Mutational analysis of a minibinder against NlpE

A glutamate on an exposed β-strand marks this site on the copper resistance protein NlpE from Bacteroidota. It offers a binder a backbone to pair with, a charged tip and a short hydrocarbon stem. The binder considered here has 80 residues. All structures and outcomes below come from model predictions, and none from experiment.

Target sequence: MKTCFILGCALFGMAACKNNTSKNGASAAKDISGCYHFIHDKDTVFLHLTAAGKTVTGTLSYNYFEKDKSTGSIKGKLYGDTIIADYRFTSEGMESVRQVALLKKGDTLVEGYGDVTEQNGKMVFTNPDSLVYNNDNVLQRTDCP

Starting binder sequence: QKEVKKVGPPYDVEVYVIYDKKKKKVLIENKTKNGKSYVYMEGVEKVELYKKNKKWRVKVELENHVYIFPPTNAKVYFLQ

Modelled complex:
Amino acid sequence: MKTCFILGCALFGMAACKNNTSKNGASAAKDISGCYHFIHDKDTVFLHLTAAGKTVTGTLSYNYFEKDKSTGSIKGKLYGDTIIADYRFTSEGMESVRQVALLKKGDTLVEGYGDVTEQNGKMVFTNPDSLVYNNDNVLQRTDCP
Amino acid sequence: QKEVKKVGPPYDVEVYVIYDKKKKKVLIENKTKNGKSYVYMEGVEKVELYKKNKKWRVKVELENHVYIFPPTNAKVYFLQ
Repeated sequence: MKTCFILGCALFGMAACKNNTSKNGASAAKDISGCYHFIHDKDTVFLHLTAAGKTVTGTLSYNYFEKDKSTGSIKGKLYGDTIIADYRFTSEGMESVRQVALLKKGDTLVEGYGDVTEQNGKMVFTNPDSLVYNNDNVLQRTDCP
Repeated sequence: QKEVKKVGPPYDVEVYVIYDKKKKKVLIENKTKNGKSYVYMEGVEKVELYKKNKKWRVKVELENHVYIFPPTNAKVYFLQ
């Protein structure tokens, strides 16, 4: 009786084993949505960001950040990787409005700083295009509570 | 009665308050480890520097608003 090896080869007929290729480079609003934090010693910053199209909303809190606590909401726009928003906040029981700027750097956000002026009860950037995004307080992605 | 507002927290090492009373203008230069930034206001009626809880604060009064700057341990210089 001669050898009959029926070798089921099988097997890599799992061509249905698709690698899930991450879609890269989408700057869609949903790529930036989520929660971000900075924690260093007793200083914390927490951001909950929701983007829909070019519209950005969310909440932003600064605690123990060298200064008075501030907490409030943001509303603004997404310009490429840059968010410019109005931050309406309460600090020491007083409500105020200032602009904030955030630059997307990979999975992080970096707050921008630059010159501001007063305009009808609001602090606004004099030139948003000249903001500096070198803040050491980098906002890292985190789970939303 | 004027609305009282807070100016957001800068990172500062030194603060220069440059007040032109005749022109009713103030420029507040904040020196940080990362460079300088400026806060500019017009229609300024009064500028006060004061201490609270061993920290300097700047208060700027406009016609309709009062702005209170964050407390700072930095040196504050008042120039006119």

That glutamate is target Glu118. The binder's fourth strand runs alongside it, with Tyr38 and Tyr40 making backbone hydrogen bonds to the target's Val116 and Glu118. Nearby, binder Met41, Leu62, His65 and Tyr67 cover the target surface formed by Glu118, Gly121 and Met123. In a second patch, binder Lys6 and Arg57 form salt bridges with the target's Asp68 and Glu92. Mutations always refer to the binder. Each mutant is compared with the parent sequence, meaning the leading design at that point, initially the starting binder.

1. K33R is predicted to be neutral. The loop lysine only grazes target Asp136, and arginine is similarly peripheral to target Asp43, Asp136 and Asn137. Both side chains are positive and neither settles into a salt bridge, which may explain the indifference. The parent sequence is retained.

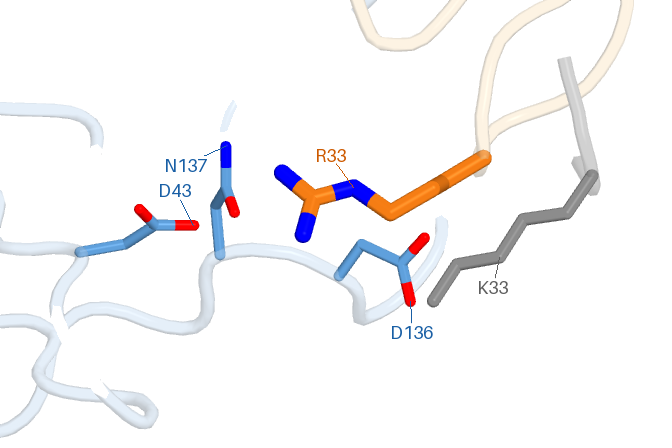
K33R near target Asp43, Asp136 and Asn137, with the old binder overlaid on the new pose; old side chains are gray, new ones orange and target residues blue. In every panel, a dashed line is a polar contact in that particular model; a bond that most other predictions lack is treated as absent in the text.

2. Y11F + Y67E underperforms severely in silico and is discarded. No reliable pose emerges. In the parent, loop residue Tyr11 hydrogen-bonds to target Asn137, which phenylalanine cannot do. Tyr67, on the seventh strand, hydrogen-bonds to target Glu118 and Gly121 and lies against Met123. Glutamate would remove that ring and bring a negative charge near Glu118, a plausible cause that the double mutant cannot prove.

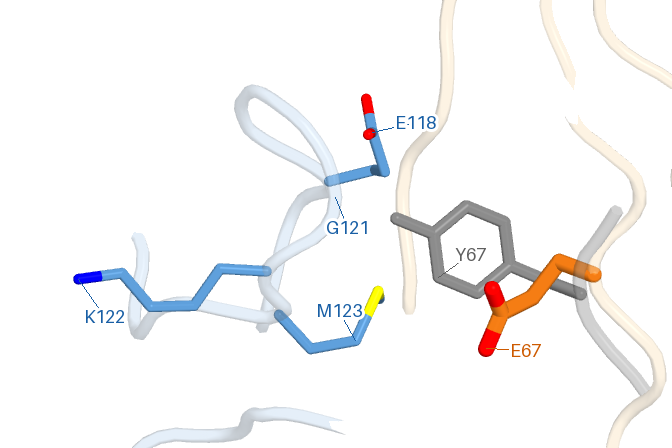
Y67E, overlaid on the earlier design's pose, with target Glu118, Gly121, Lys122 and Met123.

3. K6R + R57K is predicted to be strongly deleterious, so the parent sequence stands. On the first strand, Arg6 keeps the salt bridge to target Glu92 but loses the lysine's contacts with Asp68 and Phe89. On the sixth, Lys57 loses both of the arginine's salt bridges. Net charge is unchanged, suggesting that this acidic patch is sensitive to the reach and shape of each basic side chain.

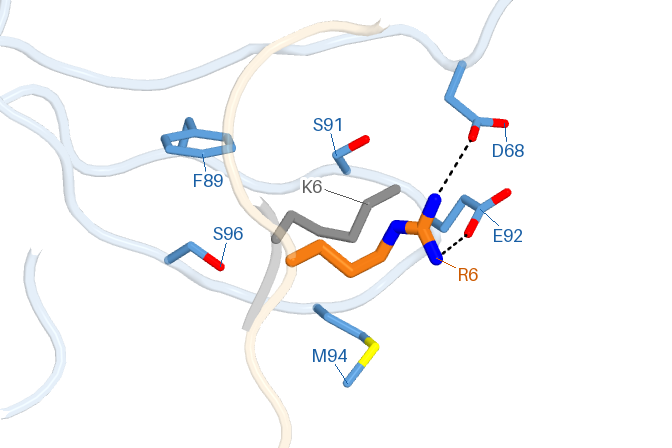
K6R with target Asp68, Phe89, Ser91, Glu92, Met94 and Ser96.

4. K5G + D12T underperforms in silico and is dropped. Glycine gives up the contact of Lys5 with target Gly121 and may loosen the first strand. Loop residue Thr12 gains a hydrogen bond involving backbone with target Lys67, which Asp12 scarcely reached, but binder Arg57 loses its bridge to target Asp68. Either mutation could be responsible.

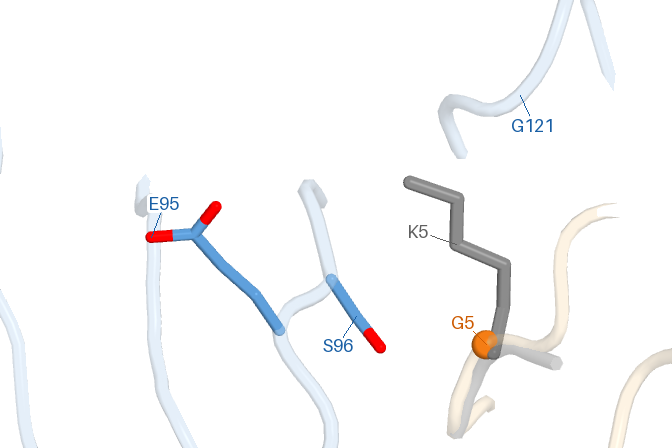
K5G with target Glu95, Ser96 and Gly121.

5. Y38F + R57K is predicted to be deleterious and is not kept. Phe38 preserves the tyrosine's contacts with target Asp115 and Val116, whereas Lys57 again fails to bridge to Asp68 and Glu92. The shorter lysine, lacking arginine's broad guanidinium group, is the likelier cause, although it is not tested alone.

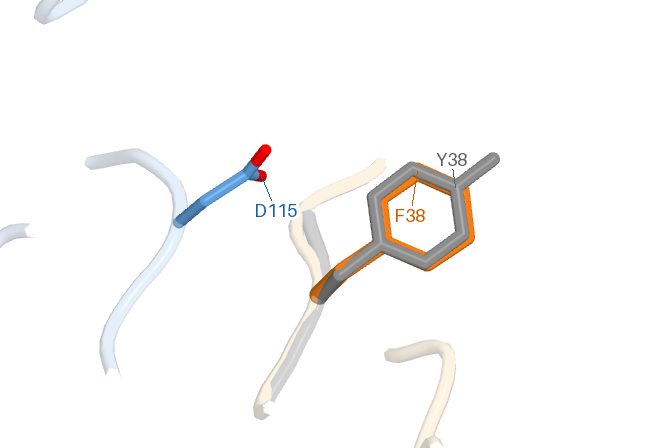
Y38F beside target Asp115.

6. P10K + L62R underperforms by a wide margin in silico, leaving the parent sequence in place. Loop residue Pro10 originally lies at the fringe of target Lys67, and Leu62, in another loop, rests against target Glu118. Lysine could introduce repulsion, and arginine could disrupt a snug fit, but the mutant has no dependable pose in which to check either idea.

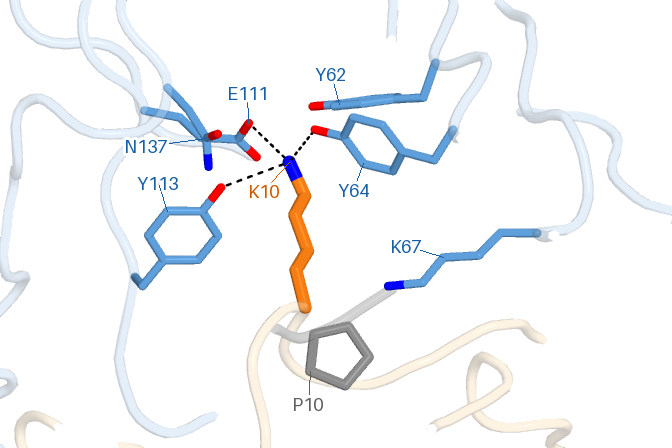
P10K with target Tyr62, Tyr64, Lys67, Glu111, Tyr113 and Asn137.

7. H65R + P71E is predicted to be neutral and is not adopted. His65, on the seventh strand, touches only target Gly121, while arginine also reaches Asn120 and forms a salt bridge with Glu118. However, Glu71 replaces a marginal proline with negative charge near target Asp68 and Glu92, and binder Tyr67 loses its hold on target Gly121. Gains and losses may cancel.

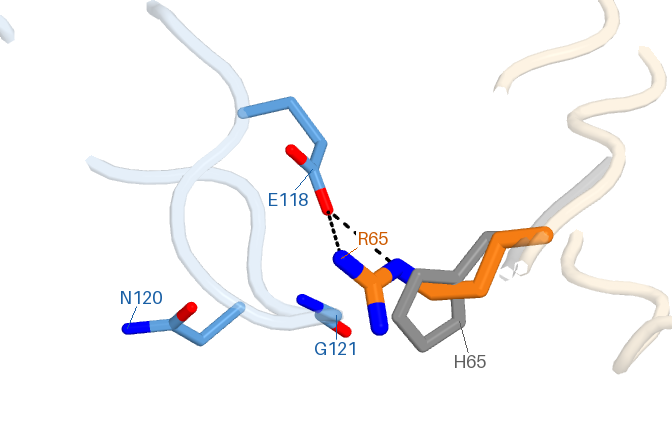
H65R with target Glu118, Asn120 and Gly121.

8. M41F outperforms the parent sequence in silico and replaces it. Met41, on the pairing strand, contacts target Met123, whereas phenylalanine covers both Met123 and Glu118. As the only mutation, it earns the credit. A rigid, flat ring probably suits the surface formed by the methionine and the glutamate's stem better than a flexible chain does.

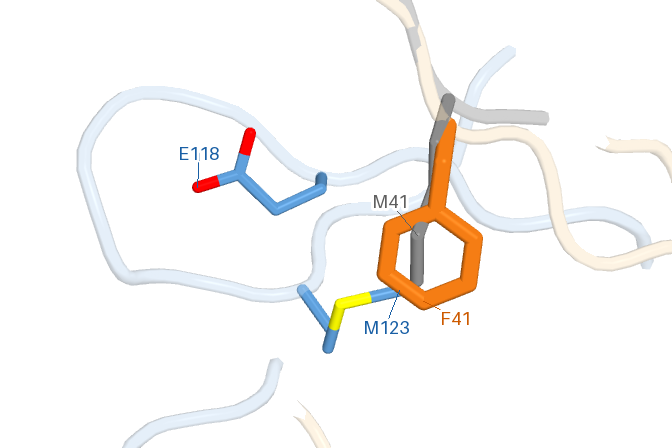
M41F with target Glu118 and Met123.

9. K5S + Y40F is predicted to be neutral, and the parent sequence is unchanged. Ser5 exchanges the lysine's contact with target Gly121 for one with Ser96 and a hydrogen bond to the Glu95 backbone. Phe40 loses contact with target Asp115 and Thr126 but keeps the backbone pairing with Val116 and Glu118. That pairing appears to matter more than the tyrosine hydroxyl.

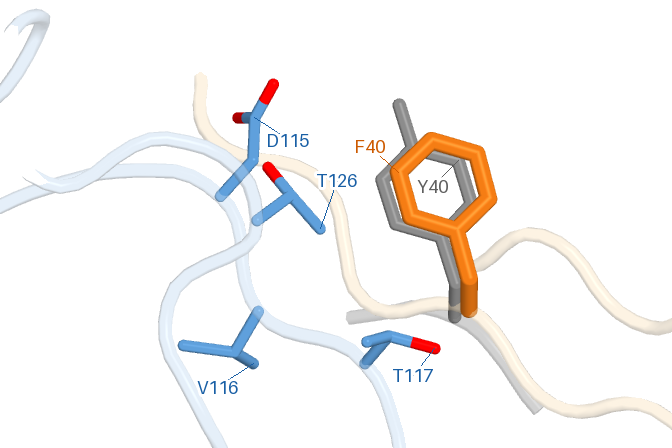
Y40F with target Asp115, Val116, Thr117 and Thr126.

10. N34E + Y38M performs on a par with the parent sequence in silico and is set aside. In its loop, Glu34 trades the asparagine's contacts with target Tyr113 and Asn134 for one with Asn135. Met38 maintains the interactions with target Asp115 and Val116. Since these depend largely on backbone, an aromatic ring seems dispensable here.

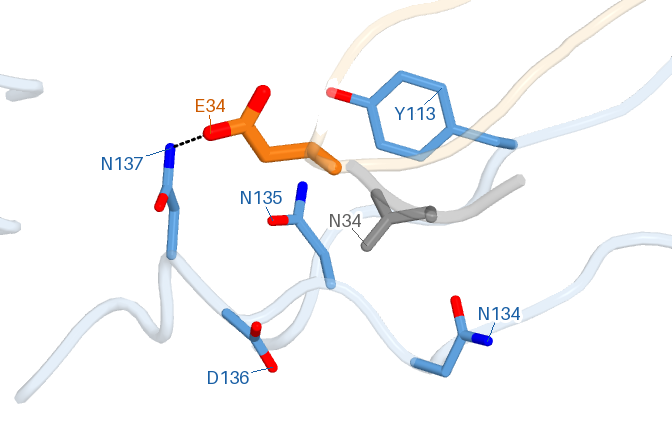
N34E with target Tyr113, Asn134, Asn135, Asp136 and Asn137.

11. Y38K + H65Y is predicted to be beneficial and becomes the parent sequence, with Phe41 retained. Lys38 keeps the same strand contacts and places a positive charge near target Asp115, although no salt bridge is seen. Tyr65 extends the histidine's contact with target Gly121 to Asn120. Charge complementarity and wider coverage of this loop are both plausible, and their contributions cannot be separated.

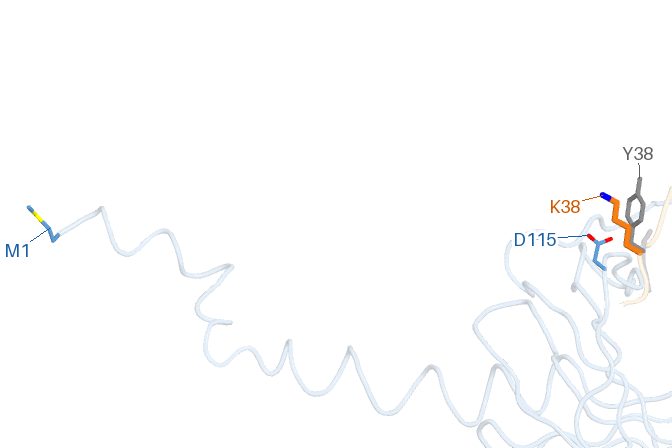
Y38K with target Met1 and Asp115.

12. P9M + N34R is predicted to be neutral and is not carried forward. Neither proline nor methionine at loop position 9 holds a steady contact in this comparison. Where Asn34 rests against target Asn134, arginine hydrogen-bonds with that residue and Tyr64 and touches Asn137. The contacts do not explain why these additions bring no advantage.

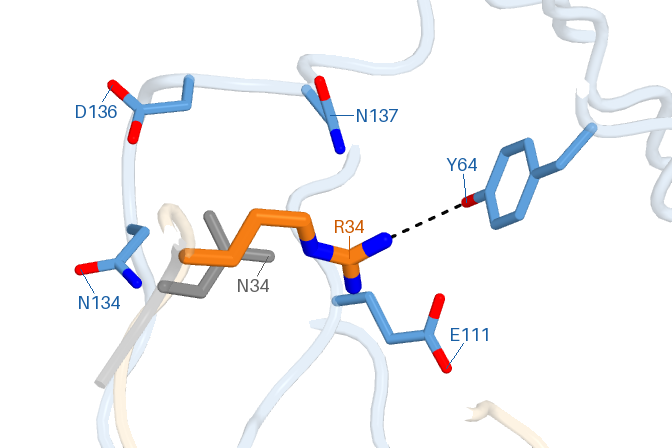
N34R with target Tyr64, Glu111, Asn134, Asp136 and Asn137.

13. P10W + G35D makes no appreciable difference in silico, so the parent sequence remains. Neither original loop residue engages the target steadily; Trp10 does no more, and Asp35 merely skims target Tyr113. Binder Asp12 gains a salt bridge to target Lys67, while binder Tyr40 loses contact with target Thr126. A large side chain apparently adds little unless it finds a surface.

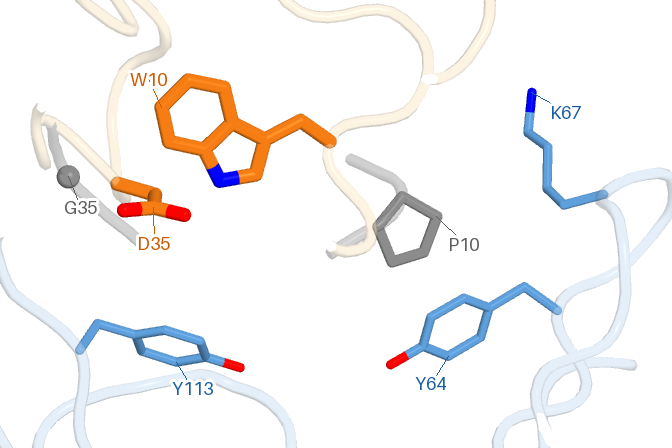
G35D and P10W with target Tyr64, Lys67 and Tyr113.

14. K5W + L62K is predicted to be highly deleterious and is rejected. Trp5 loses the contacts that Lys5 now makes with target Glu95 and Ser96. Lys62 keeps the leucine's contact with target Glu118 and adds a salt bridge, but the pose shifts, and binder Val4 parts from target Met94. A new salt bridge does not guarantee a better design, though either mutation may cause the displacement.

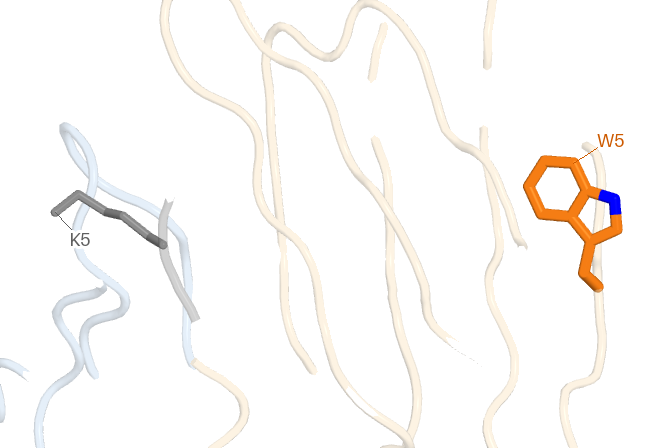
K5W, with the old binder overlaid on the new pose and no target residue near enough to draw.

15. N34Y + Y65I is predicted to be neutral and is not retained. Tyr34 leaves target Asn134 to contact Tyr113 and hydrogen-bond with Asn137. The smaller Ile65 gives up the tyrosine's close fit against target Asn120 and Gly121. Either the changes offset each other or both positions are fairly tolerant.

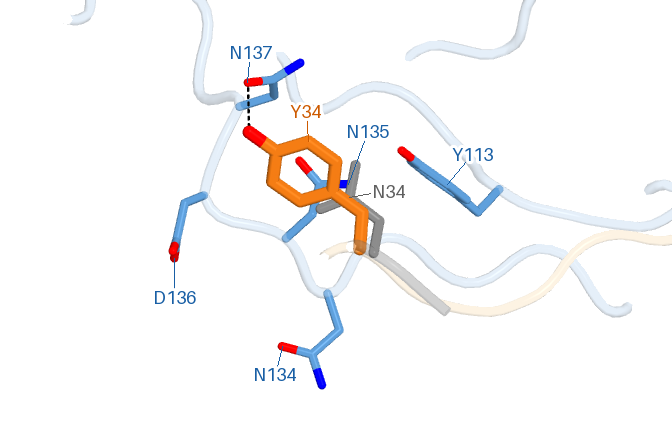
N34Y with target Tyr113, Asn134, Asn135, Asp136 and Asn137.

16. N34R + Y67W outperforms in silico and is taken as the new parent sequence. Arg34 only brushes target Asn134, which the asparagine contacted. Trp67 forfeits the tyrosine's hydrogen bond to target Glu118 but spreads across Glu118, Gly121, Lys122 and Met123. Binder Tyr65 also gains a hydrogen bond to the target Asn120 backbone. The broader indole ring is the probable contributor, since N34R brought no gain in mutant 12, but neither mutation is isolated.

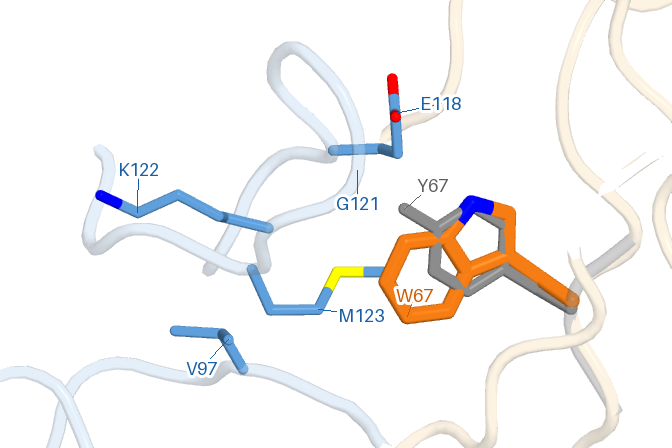
Y67W with target Val97, Glu118, Gly121, Lys122 and Met123.

17. K38I + L62F falls far below the parent sequence in silico and is discarded. No credible pose is obtained. Isoleucine removes the positive charge beside target Asp115, and phenylalanine may crowd the space that Leu62 fills against target Glu118. Position 38 has accepted methionine, whereas every replacement of Leu62 accompanies a severe decline. This points to Leu62, although it is never changed alone.

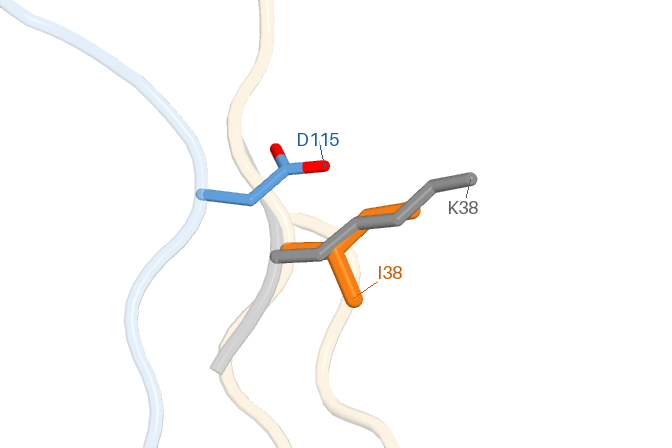
K38I beside target Asp115.

The best design overall is mutant 16, carrying N34R + Y38K + M41F + H65Y + Y67W. It far outperforms the starting binder in silico, and its interface is modelled with confidence.

Final binder sequence: QKEVKKVGPPYDVEVYVIYDKKKKKVLIENKTKRGKSKVYFEGVEKVELYKKNKKWRVKVELENYVWIFPPTNAKVYFLQ

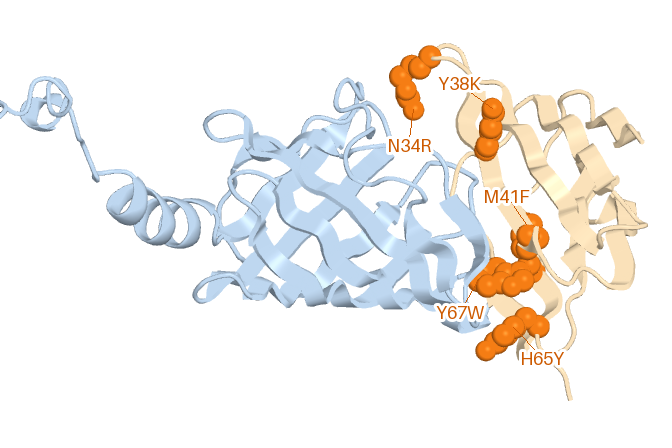
The final complex, with the target pale blue, the binder pale orange and side chains that differ from the start as orange spheres.

The predictions favor a binder that pairs its strand at positions 38 to 40 with target Val116 and Glu118, with Val39 supplying a small hydrophobic contact. Beside this pairing, they favor aromatic coverage of target Glu118 and the stretch from Asn120 to Met123. Phe41 has the most direct support, while Trp67, Tyr65 and the nearby Lys38 come from successful double mutants. At the second patch, the preferred arrangement is Lys6 and Arg57 facing the target's acidic Asp68 and Glu92, with Val4 against target Met94.

The predictions argue against acid at position 67, charged or aromatic replacements for Leu62, lysine at 57, and glycine or tryptophan at 5, although each warning rests on paired mutations. Loop positions 9 and 33 to 35 appear tolerant, and extra contacts there offer little predicted benefit by themselves.